Side-chain replacements in a nanobody against a Jeotgalicoccus DUF3055 protein

The starting design was a 114-residue nanobody (VHH) with no reliably modelled position on its target, a DUF3055 domain-containing protein from Jeotgalicoccus, possibly represented here by a single domain. All structures and effects on binding were computed, not measured.

Target: MKNLYLYDDEENSAVRFVGIAGDYGRYDLTVVHTTKFFGKTLVLNMQNNKFSIMGPDDLEEPGYVEFALDLNENQAAEVKDFLNQVLSPGWFSE

Starting nanobody: QVQLVETGGGLVQPGGSLRLSCTASGFTGPIYEVTWYRQAPGKQRELVAVILIIFNATNYTDSVRGRFTISRDNTKNMVYLQMNSLKPEDTAVYYCNVNRGKSWGQGTQVTVSS

Residues were numbered sequentially along each chain, not by an antibody scheme. Each step made replacements in the binder and was compared with the parent, the best design up to that point.

The first step introduced L52S in CDR2, where the leucine had no assignable contacts. The result was a predicted decline in binding. The variant also lacked a dependable pose, so no structural reason could be given.

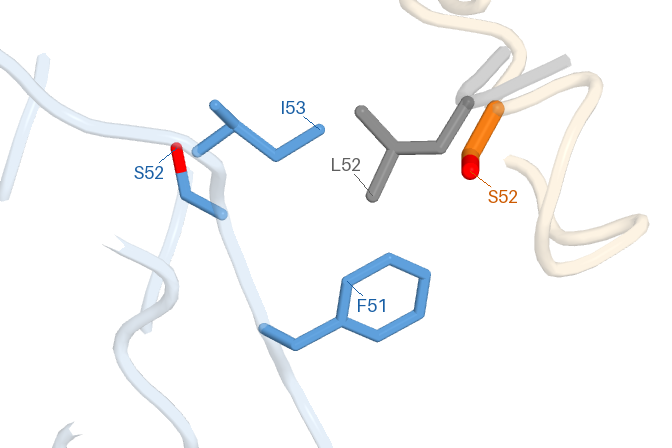
L52S near target F51, S52 and I53, with the old side chain gray, the new one orange and target residues blue. Here and below, any dashes link polar atoms that lie close in one sampled model; a bond that most other predictions lack is treated as absent in the text.

The next step combined P30M in CDR1 with F55S in CDR2, neither site having known partners. The variant's computed affinity decreased. Its placement remained uncertain, and the two effects could not be separated.

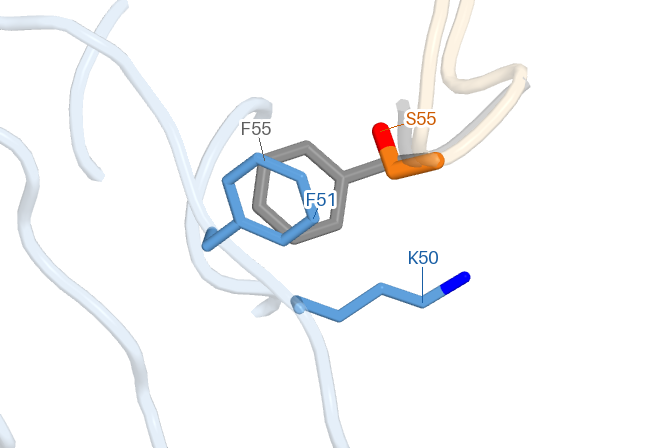
F55S near target K50 and F51, with the old binder laid onto the new pose.

N99K put a positive charge in CDR3, replacing an asparagine with no established contacts. Predicted engagement with the target faded. No trustworthy complex emerged to explain this.

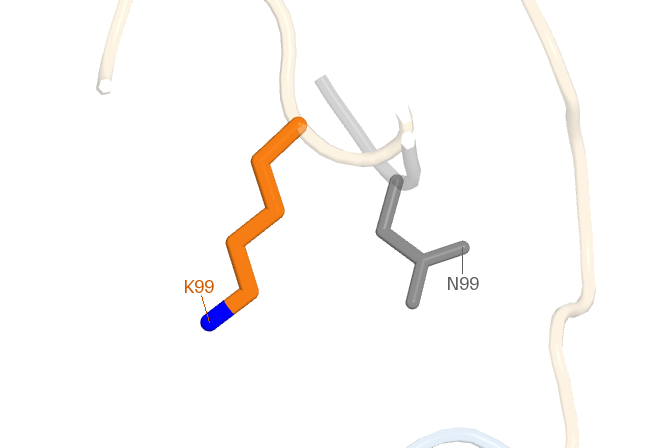
N99K, with no target residue close enough to be drawn.

N59D exchanged a CDR2 amide, also without defined partners, for a carboxylate. Taken on its own, it appeared to disfavor predicted binding. The pose was still unresolved, and the starting design remained the parent.

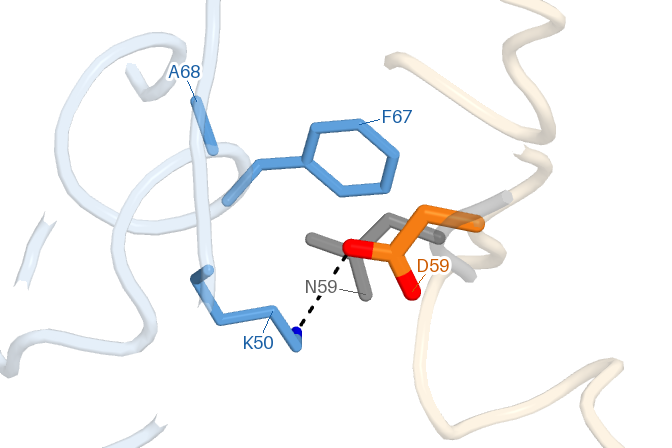
N59D near target K50, F67 and A68.

I54Y and F55W together enlarged adjacent CDR2 residues whose contacts were unknown. Set against the parent, the variant's predicted affinity came out ahead, and both replacements were kept. A credible pose now appeared: binder Y54 lay against target Y7, K36 and F37, and binder W55 against target F37, L42, F51 and I53. The larger rings probably anchored the loop on this mostly hydrophobic surface, although neither could be credited alone.

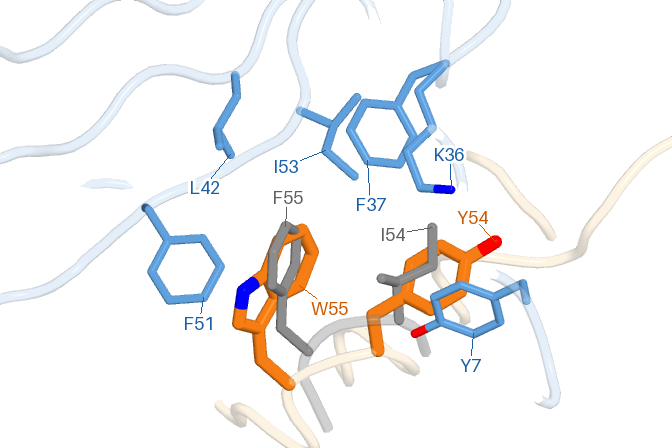
I54Y and F55W with target Y7, K36, F37, L42, F51 and I53.

P30F and L52M replaced a proline resting on target F38 and a leucine touching target F51. With both installed, the nanobody was predicted to be a roughly equivalent binder, and the parent was retained. Binder F30 still met target F38, and M52 reached target I53 as well as F51. However, binder Y54 lost target F37 and W55 lost target L42, so gains and losses may have cancelled.

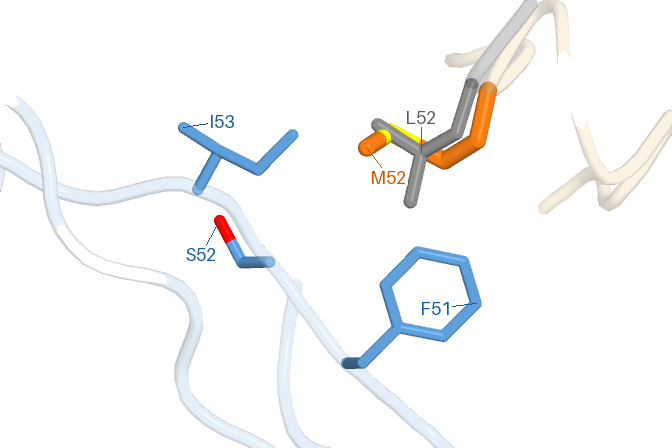
L52M with target F51, S52 and I53.

V50I lengthened a CDR2 side chain that packed against F67, in a target helix. Introducing it improved predicted binding, and it was carried forward. The isoleucine had the same partner, and its extra carbon may have filled the space beside the ring more snugly.

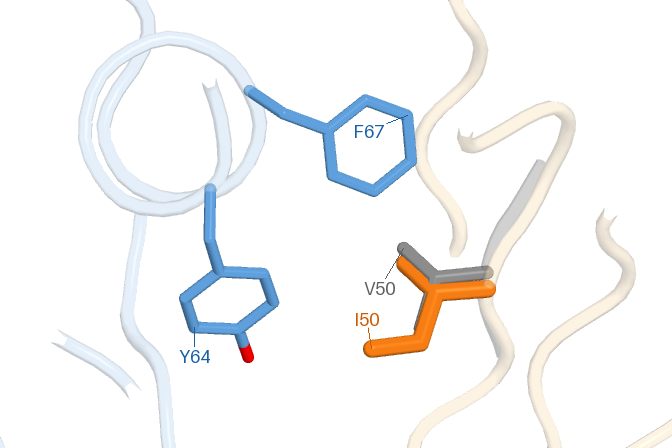
V50I with target Y64 and F67.

L52I moved the branch point of the leucine that contacted target F51. The variant's modelled affinity increased, making it the parent. Binder I52 touched target F37 and I53 in addition to F51, while binder Y54 gained a hydrogen bond to target D9. Broader hydrophobic coverage and a better-seated loop plausibly outweighed a new like-charge approach between binder R65 and target K50.

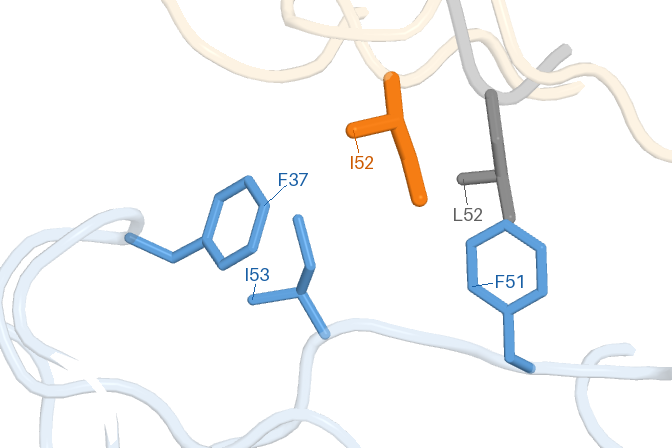
L52I with target F37, F51 and I53.

I52F then placed a ring where the isoleucine had met target F37, F51 and I53. Computed engagement intensified, and the replacement was adopted. The phenylalanine gave up target F37 but lay along the strand formed by target F51, S52 and I53, and binder W55 regained contact with target I53. A broad, flat side chain seemed to suit this strand.

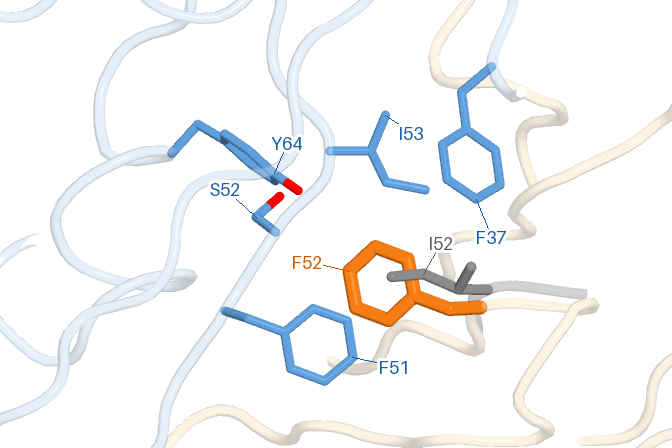
I52F with target F37, F51, S52, I53 and Y64.

I50L exchanged the isoleucine against target F67 for its isomer. By itself, it appeared to disfavor predicted binding strongly, and it was discarded. The leucine still touched target F67, and binder N59 now did too, so the contacts did not explain the loss. Valine and isoleucine both branch at the beta carbon, a shape this site may have preferred.

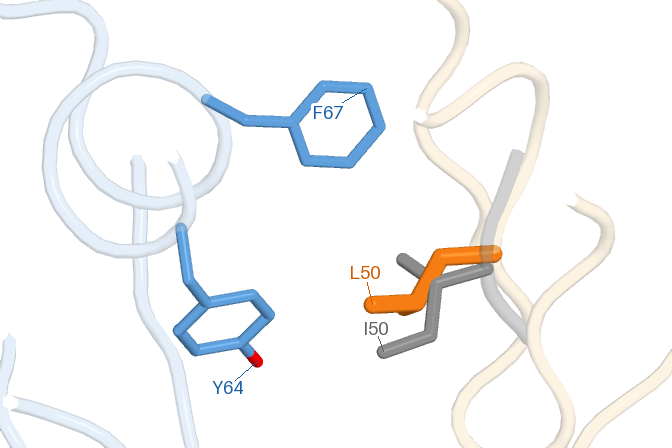
I50L with target Y64 and F67.

R100G removed a CDR3 side chain that formed salt bridges with target D58 and E61 and packed against target D58 and Y64. The arginine also hydrogen-bonded to target Y64 and the backbone of target I53, and lay near the like-charged target K40. The variant's predicted affinity came out far behind the parent's. No reliable pose remained, suggesting that the arginine's polar network helped locate the whole binder.

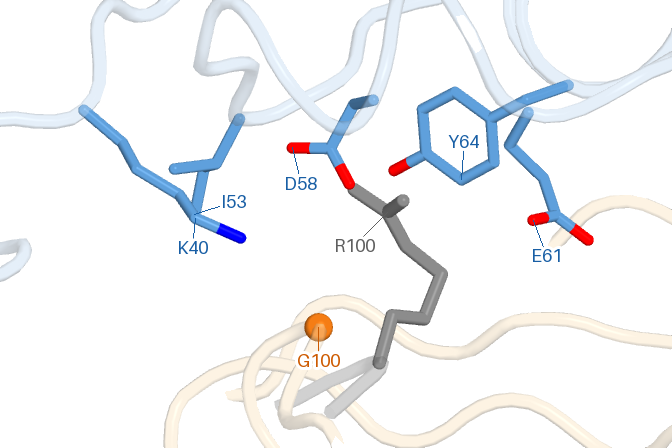
R100G with target K40, I53, D58, E61 and Y64.

R100Y substituted a neutral aromatic for the same salt-bridging arginine. With it installed, the nanobody was predicted to be a much inferior binder. It could not be placed with confidence; bulk and a hydroxyl apparently did not replace a positive charge beside the target's carboxylates.

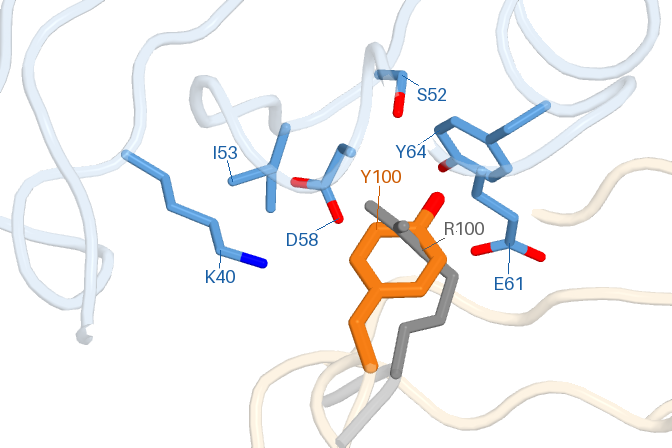
R100Y with target K40, S52, I53, D58, E61 and Y64, the variant laid onto the earlier design's pose.

F52V shrank the residue lying along target F51, S52 and I53. Introducing it lowered predicted binding, and phenylalanine stayed. The valine reached only target F51. Binder Y54 gained a hydrogen bond to target K36, but W55 lost target I53, and R100 lost its packing on target D58 and its salt bridge to target E61. The ring had probably supported these other contacts as well as making its own.

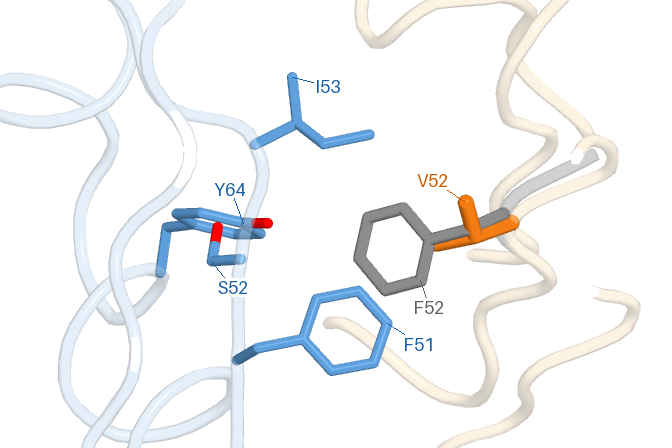
F52V with target F51, S52, I53 and Y64.

R100N put a short, neutral amide in place of the arginine paired with target D58 and E61. The variant's computed affinity decreased sharply, and it was rejected. The pose again became indeterminate. Together with the glycine and tyrosine results, this suggested a need for charge and reach, beyond the ability to form hydrogen bonds.

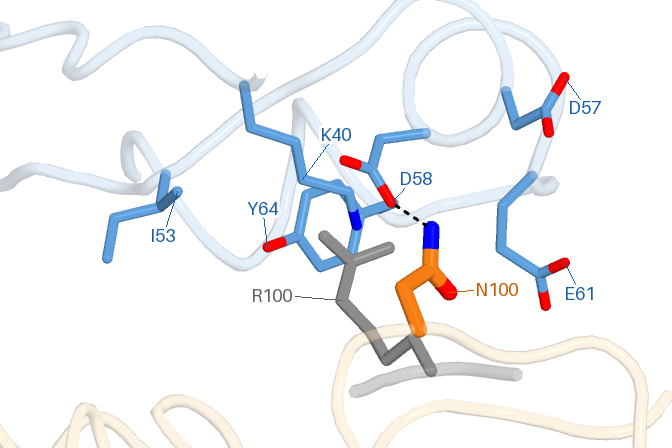
R100N with target K40, I53, D57, D58, E61 and Y64.

Y32L replaced a CDR1 tyrosine that touched target F37, F38, K40 and I53 and hydrogen-bonded to that lysine. Predicted engagement strengthened, and the variant became the parent. The leucine kept only target F37 and I53. Binder E33, however, now packed against target I53, though close to the like-charged target D58, and binder I50 reached target Y64. The smaller side chain may have let the surfaces settle closer together.

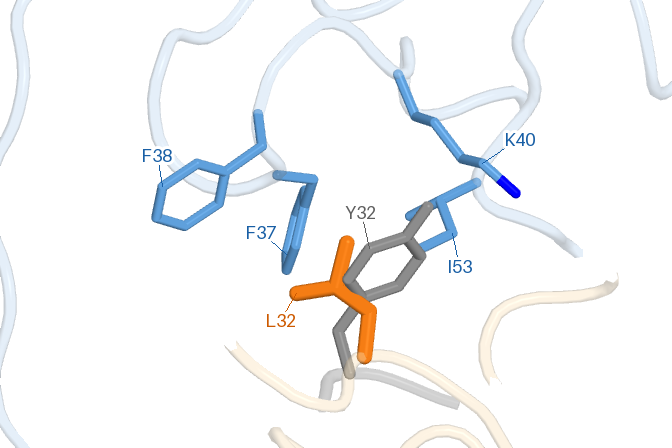
Y32L with target F37, F38, K40 and I53.

A57E introduced a carboxylate in CDR2, where the alanine sat against target F51. Taken alone, it appeared to disfavor predicted binding heavily, and alanine was retained. The variant had no dependable pose, possibly because a larger, charged group could not fit against the nonpolar ring.

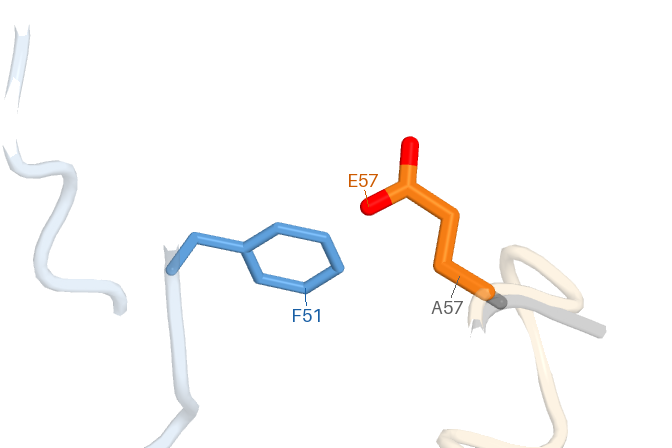
A57E with target F51, the variant laid onto the earlier design's pose.

The best design overall carried Y32L, V50I, L52F, I54Y and F55W. Its interface was modelled with confidence, and its predicted binding was far better than that of the starting design.

Final nanobody: QVQLVETGGGLVQPGGSLRLSCTASGFTGPILEVTWYRQAPGKQRELVAIIFIYWNATNYTDSVRGRFTISRDNTKNMVYLQMNSLKPEDTAVYYCNVNRGKSWGQGTQVTVSS

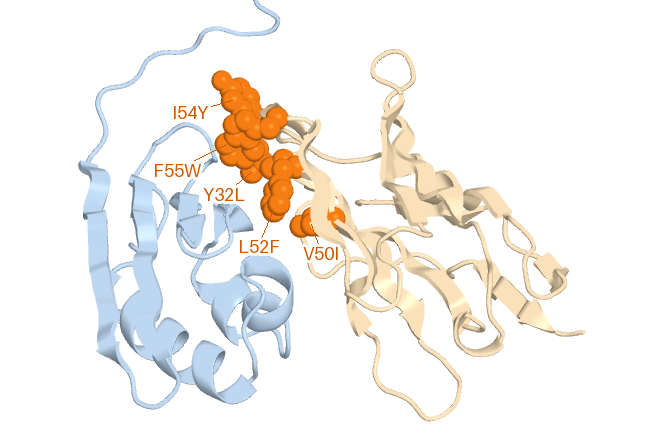
The whole final complex, with the target pale blue, the binder pale orange and side chains that differ from the start as orange spheres.

The predictions favored hydrophobic coverage of target F37, L42, F51 and I53, supplied by aromatic binder residues F52, Y54 and W55, with a compact leucine at binder position 32 and alanine at 57. Binder Y54 also offered a hydrogen bond to target D9. Against target Y64 and F67, isoleucine was preferred at binder position 50, alongside framework L47. Charged contacts completed the interface: binder R100 paired with target D58 and E61, and binder E33 with target K40, although the latter pairing was not tested.

The computed results argued most strongly against neutral residues at binder position 100, leucine at 50 and glutamate at 57, and also against small side chains at 52. Overall, they favored well-fitted nonpolar side chains on the target's hydrophobic surface, with a long, positively charged one reaching the acidic residues beside it.